# Fitting a minibinder to a Bacillota nucleotidyltransferase domain

How can a small helical protein cover exposed aromatic rings while accommodating the acidic groups around them? The rings favor shelter from water, whereas carboxylates are costly to bury without polar partners. This site on a nucleotidyltransferase domain-containing protein from Bacillota presents both.

Target sequence: MVSEKQLSLIIKKLKERLDPCLVYLFGSAVKGGMTEESDVDIAFLGDESPDEYEVFVIAQEIACMLDRDVDLINLAEASTVLQAQIVSTGKVIYCKHPEKRPIYEMKVLKEYARLNEQRRPIVERIRERGSVYGE

Starting binder: MREIKERMLRLVRNNPRKRALVRELFRYVAGREPSEEEIQDLGDFLDVFVEKMSERRIRKLVRIFQ

Predicted complex (target, then binder):
């Protein structure tokens, strides 16, 4: 589990290095089943997009502070599927602009829904053809 | 892991910037300063990364350095 002190350290480091507007904790730290060897999975959204190496370094700094492996995800560069997973199941641990958060999350979930519509299996389309008579 | 270490060696050996970057990372990975042997031998240096980092993490570092 991630303690309140550990959360404060994570938020402080991220604010210093990335100045994020939104931070989630996700994965096993939220779902349960976390072991001492489990990663601490963190995602952030910010106005600027730092390079991958800088994000990796920050993750290692946090890992050192926590004595745990840390995965740090830039939501701006994450796939739609991963963003949808994180906004649906993650826990917000820091939010600079509470009024903007629902707008972002709705955009992600709308885009995810659009992607799933394109990927519906043929079986489901056959069932929809049958329902046309009732409409 | 030996394959992953060899890949890191190749990416870092002849790139002064990447060598500086892994020197910067060492303290966070190992929780200490490198020994004199580790400073002088990149193989001994990177052994610490292989020992202390999960395979998933070191593969991510390799990907970033490519």
């Amino acid at each position: 589990m991630v303690s309140e002190k550990q959360l404060s350290l994570i938020i402080k480091k991220l604010k210093e290095r990335l100045d994020p507007c939104l931070v989630y904790l996700f994965g096993s730290a939220v779902k349960g089943g976390m072991t001492e060897e489990s990663d601490v999975d963190i995602a952030f959204l910010g106005d600027e997009s730092p390079d991958e190496y800088e994000v990796f370094v920050i993750a290692q700094e946090i890992a050192c502070m926590l004595d745990r492996d840390v995965d740090l995800i830039n939501l701006a560069e994450a796939s739609t599927v991963l963003q949808a997973q994180i906004v649906s199941t993650g826990k917000v641990i820091y939010c600079k602009h509470p009024e903007k958060r629902p707008i972002y999350e709705m955009k992600v979930l709308k885009e995810y829904a659009r992607l799933n519509e394109q990927r519906r299996p043929i079986v489901e389309r056959i069932r929809e053809r049958g329902s046309v008579y009732g409409e | 892991m030996r394959e992953i270490k060899e890949r890191m060696l190749r990416l870092v050996r002849n790139n002064p910037r990447k060598r500086a970057l892994v020197r910067e990372l060492f303290r966070y990975v190992a929780g200490r300063e490198p020994s004199e042997e580790e400073i002088q031998d990149l193989g001994d240096f990177l052994d610490v990364f292989v020992e202390k980092m999960s395979e998933r993490r070191i593969r991510k570092l390799v990907r970033i350095f490519q």

All structures and changes in binding described here are computed, and none has been checked by experiment.

The target's Tyr53, Phe56 and Val57 lie on a helix with Glu52 and Glu61, near an acidic cluster of Asp39, Asp69 and Asp71. The binder meets them with helices 2 and 5 and the loop before helix 5. Substitutions are always made in the working design, the best binder so far.

## The loop and neighboring helices

What does S54H do in the loop? The predicted effect is negative. Ser54 hydrogen-bonds to target Asp69, and with histidine the binder has no reliable placement. The ring may fit poorly where a small hydroxyl sits.

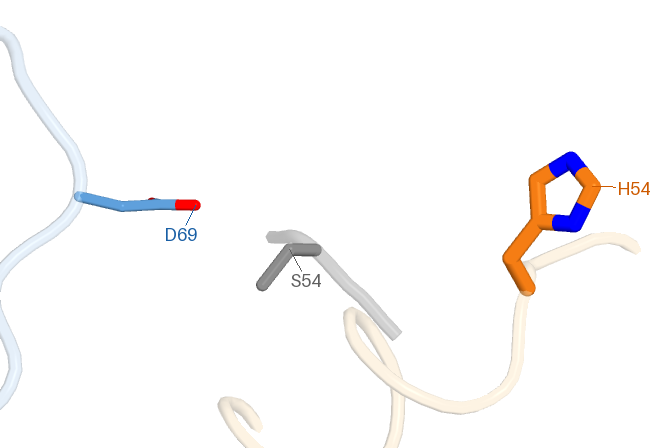
S54H overlaid on the earlier pose near target Asp69, with the old side chain gray, the new one orange and the target blue. Each close-up shows one of several predicted models, with close polar atoms joined by dashes; the description keeps to bonds found in a majority of the models.

How do R27S, M53L and R57L fare together? The modelled interaction gets weaker, and its geometry becomes uncertain. Binder Arg27 has no steady partner and Met53 rests on target Phe56, while Arg57 bonds to target Asp71 and the Val70 backbone. Leucine's side chain cannot make those polar bonds, a plausible cost.

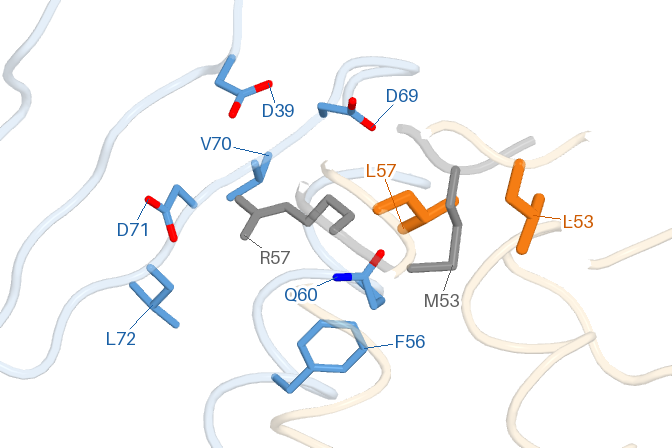
R57L and M53L overlaid on the earlier pose near target Phe56, Val70 and Asp71.

What follows from L21M, Y28R, F49L and M53I? A predicted gain, and all four are carried forward. On helix 2, Tyr28 lies against target Glu61 and Cys64; Arg28 forms a salt bridge with Glu61, which may outweigh repulsion from target Arg17. Met21 preserves the contacts with target Tyr53, Leu49 has no steady partner, and Ile53 leaves target Phe56 to graze Gln60. No substitution can take sole credit.

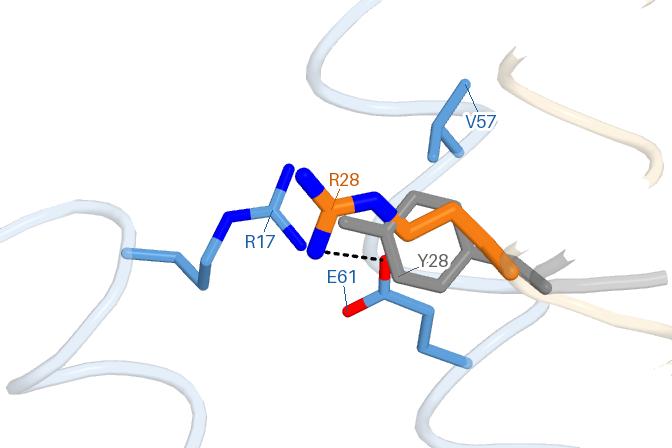
Y28R near target Arg17, Val57 and Glu61, with the two binders superimposed.

Where do L25Y, V29I, S54I and R57Q lead? To a large predicted loss, with no dependable complex. In the working design, Leu25 covers target Phe56, Val57 and Gln60, and Val29 meets Gln60 and Cys64, so larger residues may crowd helix 2. Binder Ser54 only brushes target Asp69, while replacing Arg57 removes the charge paired with target Asp39.

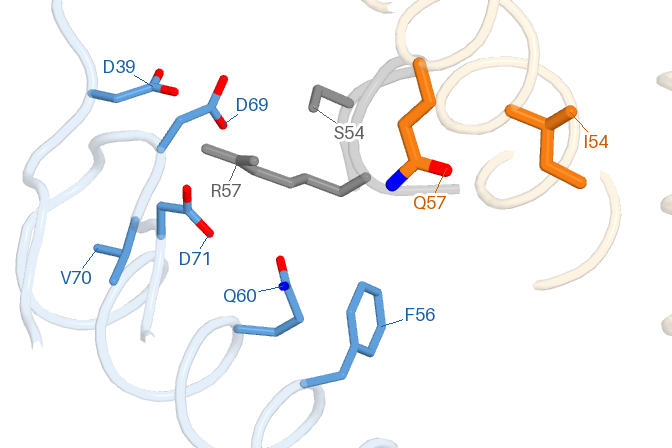
R57Q and S54I overlaid on the earlier pose near target Asp39, Asp69 and Val70.

## Helix 5 and the aromatic patch

What happens with M21S, K60M and L61F? The set is predicted to be severely damaging, and no clear binding mode emerges. Serine offers target Tyr53 less surface than Met21, and methionine cannot reproduce the salt bridge from Lys60 to target Asp71. These changes obscure the effect of enlarging binder Leu61.

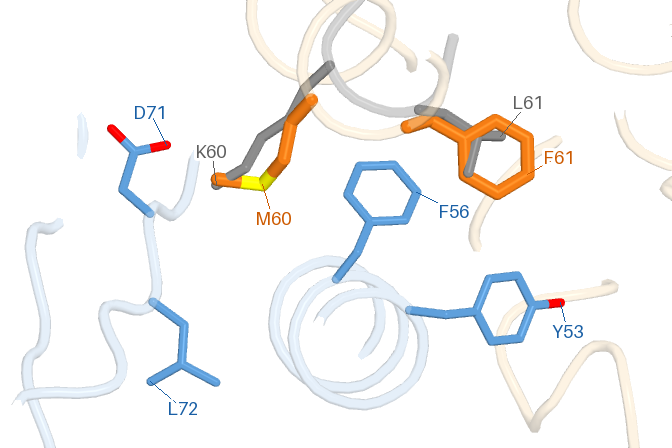
L61F and K60M beside target Tyr53, Phe56 and Asp71.

And L61A alone? The modelled interaction gets much weaker. Leu61 touches both target Tyr53 and Phe56, whereas the alanine design cannot be placed reliably. A methyl group is probably too short to cover the rings.

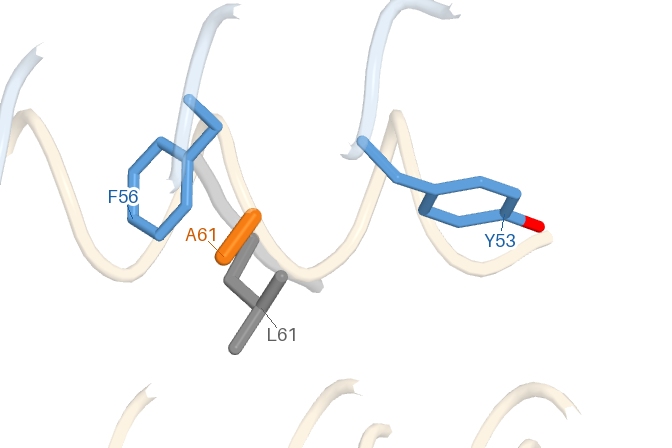
L61A beside target Tyr53 and Phe56.

How does the combination R23I, R57Q and L61F perform? It is predicted to be advantageous and becomes the working design. Gln57 gives up arginine's salt bridge to target Asp39, keeps the bond to the Val70 backbone, and hydrogen-bonds to Gln60, Asp69 and Asp71. An amide both donates and accepts hydrogen bonds, which may suit this polar edge. Phe61 covers the same target rings as leucine, and position 23 stays out of contact. R57Q and L61F each appeared in a rejected set, so a group's outcome need not apply to every member.

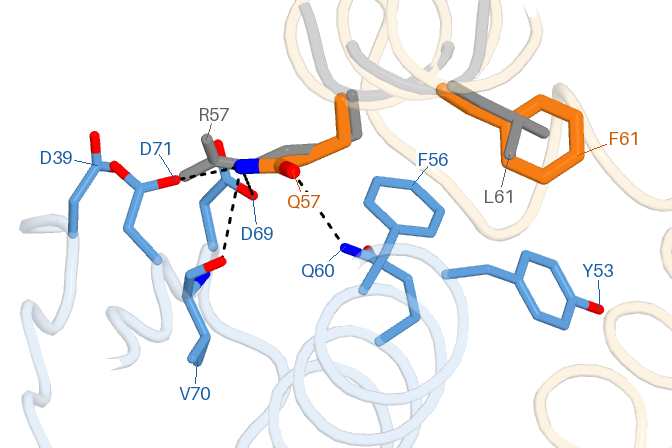
R57Q and L61F among target Tyr53, Phe56, Gln60, Asp69 and Asp71.

## Both helices along the target helix

What comes of M21F, L25M, R28F and I64L? The predicted effect is strongly negative, leaving the new contacts unknown. Phenylalanine cannot pair with target Glu61 as Arg28 does. The other substitutions reshape side chains lying on target Tyr53 or Phe56, where nonpolar character alone may not ensure a fit.

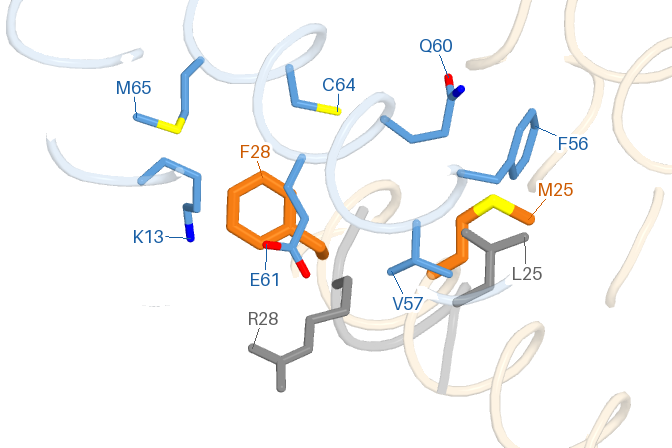
R28F and L25M near target Phe56, Val57 and Glu61.

What about R28Y, I64R and F65Y? They bring a large predicted loss, without a settled pose. Besides removing the charge facing target Glu61, they put a charge where Ile64 covers target Glu52 and Phe56, and add a hydroxyl where Phe65 meets target Tyr53. Burying these polar groups may be costly.

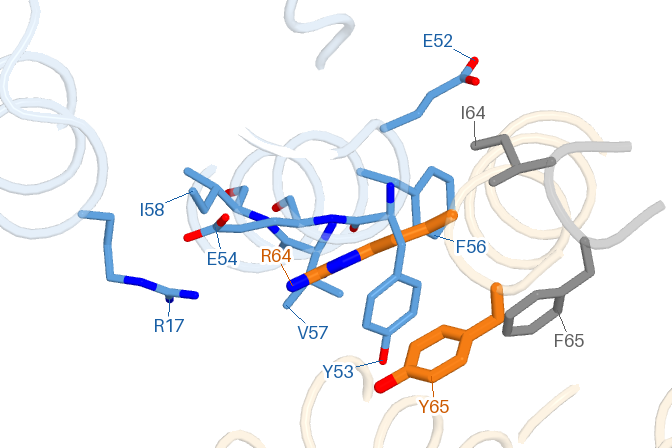
I64R and F65Y overlaid on the earlier pose near target Glu52, Tyr53 and Phe56.

How does the binder respond to L25I, R28Y, R56H and F61L? Its modelled interaction gets weaker. Ile25 touches target Tyr53 and Phe56 but misses Val57 and Gln60, and Tyr28 meets target Glu61 without a salt bridge. Arg56 pairs with the target's aspartate cluster, whereas His56 only hydrogen-bonds to Asp71. Leu61 loses target Tyr53. The cost may be spread across these positions.

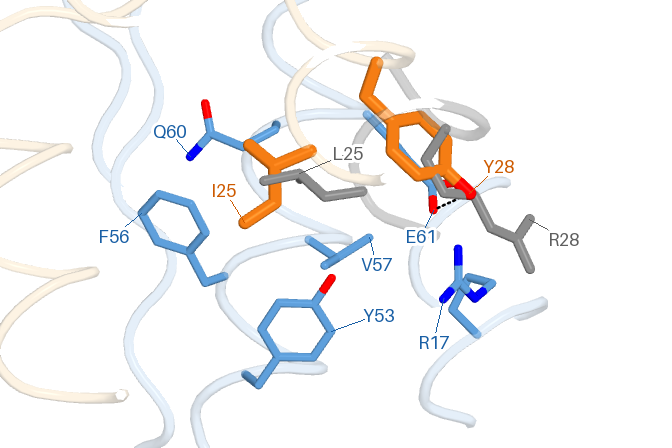
R28Y and L25I beside target Phe56, Val57, Gln60 and Glu61.

What is the effect of L25Y, R28T and R56H? They are predicted to be highly damaging, and the binder's placement is uncertain. Both arginines had acidic partners on the target, so lost charge pairing is a likely cause. Tyrosine may also be too bulky for the space Leu25 fills.

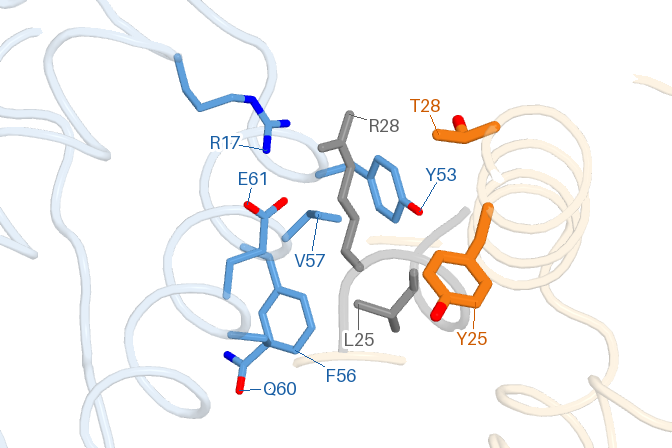
L25Y and R28T overlaid on the earlier pose near target Phe56, Val57 and Glu61.

Where do L25R, R28Y, R63S and F65I leave the design? With a far weaker modelled interaction and no trustworthy geometry. Arg25 would bring charge to the target's nonpolar Phe56 and Val57, while Tyr28 removes it near target Glu61. Binder Arg63 only skims target Glu52 and Phe65 touches Tyr53; their share is unclear.

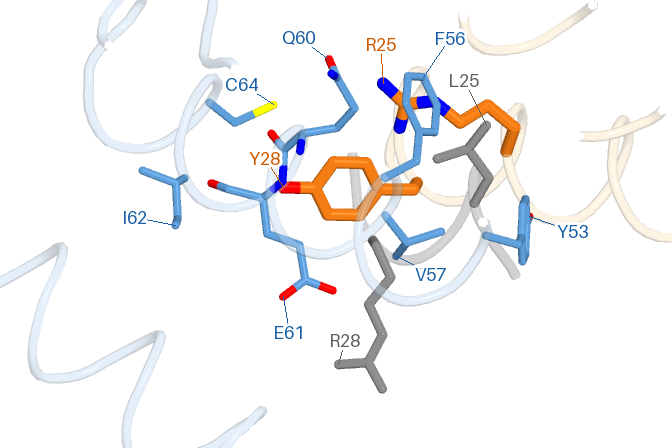
R28Y and L25R near target Phe56, Val57 and Glu61.

## Helix 1 and the surroundings of target Tyr53

What do I4V, R7E and M8I do in helix 1? The predicted effect is positive, and all three are kept. None of these positions steadily touches the target before or after, and binder Phe65 loses its contact with target Tyr53. The contacts do not explain the gain.

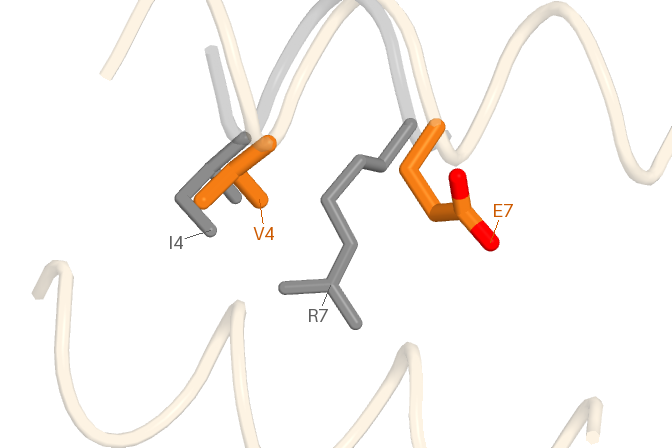
I4V and R7E, with no target residue close enough to draw.

How does M21T fare in helix 2? It gives a large predicted loss. Thr21 still touches target Tyr53, but the backbone hydrogen bond seen with Met21 disappears. Threonine is short and branches near the backbone, which may disturb the local helix geometry.

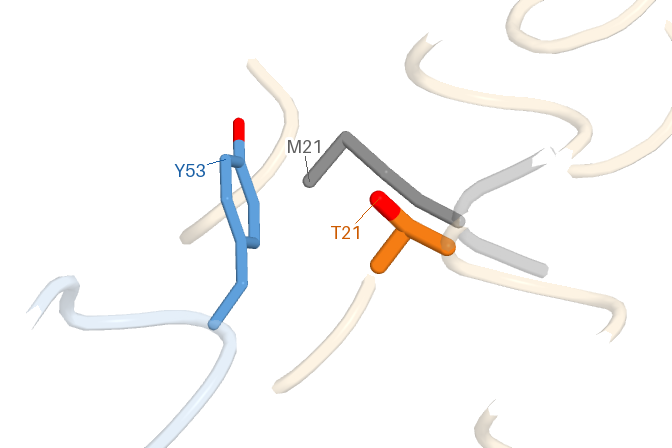
M21T beside target Tyr53.

What does F65L do near the binder's end? It is predicted to be advantageous and joins the working design. Neither side chain has a steady target contact at this stage, and binder Lys60 loses its salt bridge to target Asp71. Again, the contacts offer no explanation.

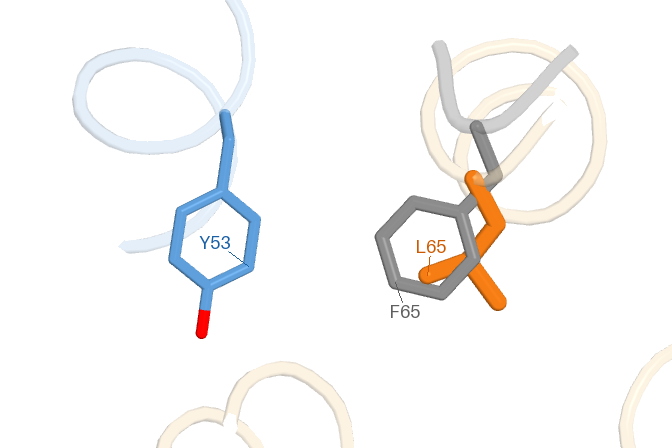
F65L near target Tyr53.

## The edges of the interface

What results from V29F, R56N and K60R? The predicted effect is strongly negative, with no well-defined complex. A ring may not fit where Val29 meets target Cys64, and asparagine lacks the charge that Arg56 offers the target aspartates. K60R keeps its charge but changes shape against target Phe56.

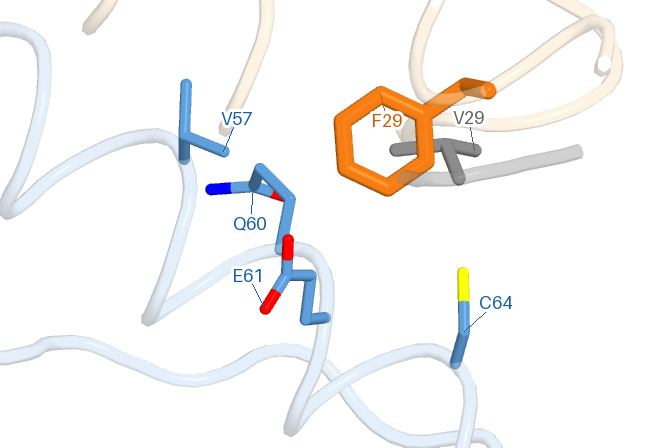
V29F near target Gln60, Glu61 and Cys64.

And E24D, R28F, R56G and K60F? The modelled interaction gets much weaker, and the pose is unresolved. Binder Glu24 hardly reaches target Tyr53, and Lys60 leans on target Phe56. Losing the salt bridges of Arg28 and Arg56 seems a likelier cause, and glycine may also loosen helix 5.

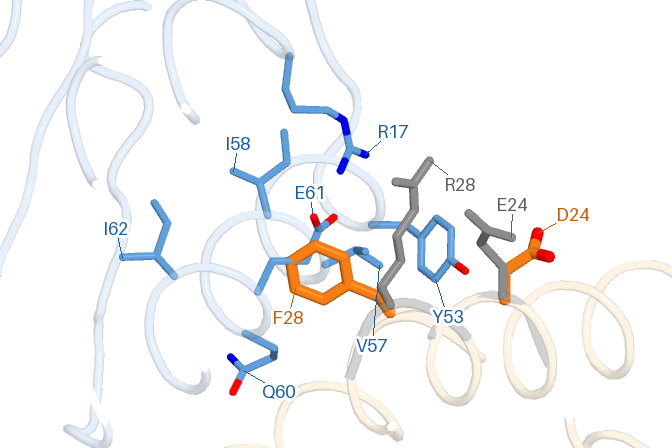
R28F and E24D overlaid on the earlier pose near target Tyr53, Val57 and Glu61.

## The whole interface

The best design carries I4V, R7E, M8I, L21M, R23I, Y28R, F49L, M53I, R57Q, L61F and F65L. It shows a large predicted gain over the start, with a confidently modelled interface.

Final binder: MREVKEEILRLVRNNPRKRAMVIELFRRVAGREPSEEEIQDLGDFLDVLVEKISERQIRKFVRILQ

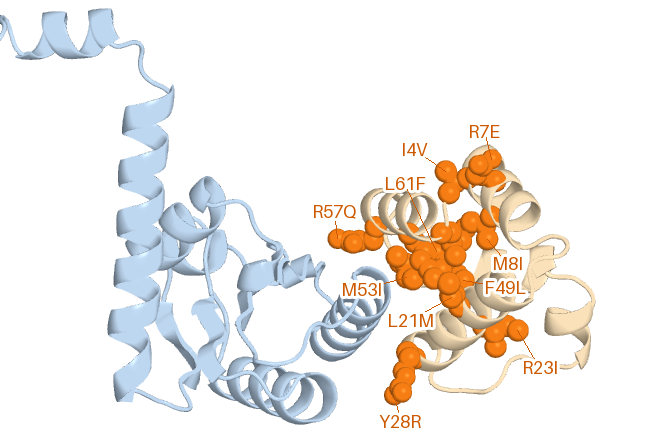
The final complex, with the target pale blue, the binder pale orange and side chains that differ from the start as orange spheres.

The predictions favor a nonpolar center, with binder Met21, Leu25, Phe61 and Ile64 covering target Tyr53, Phe56 and Val57, and a compact Val29 against target Cys64. Around it they favor matched polar groups: Arg28 for target Glu61, Arg56 for the aspartate cluster, a small Ser54 for target Asp69, and the Gln57 amide for target Gln60, Asp71 and the Val70 backbone.

The clearest things to avoid, each tested alone, are alanine at binder position 61, threonine at 21 and histidine at 54. Combined substitutions argue more tentatively against aromatic or charged residues at 25, a ring at 29, a charge at 64, and removing the arginines at 28 and 56.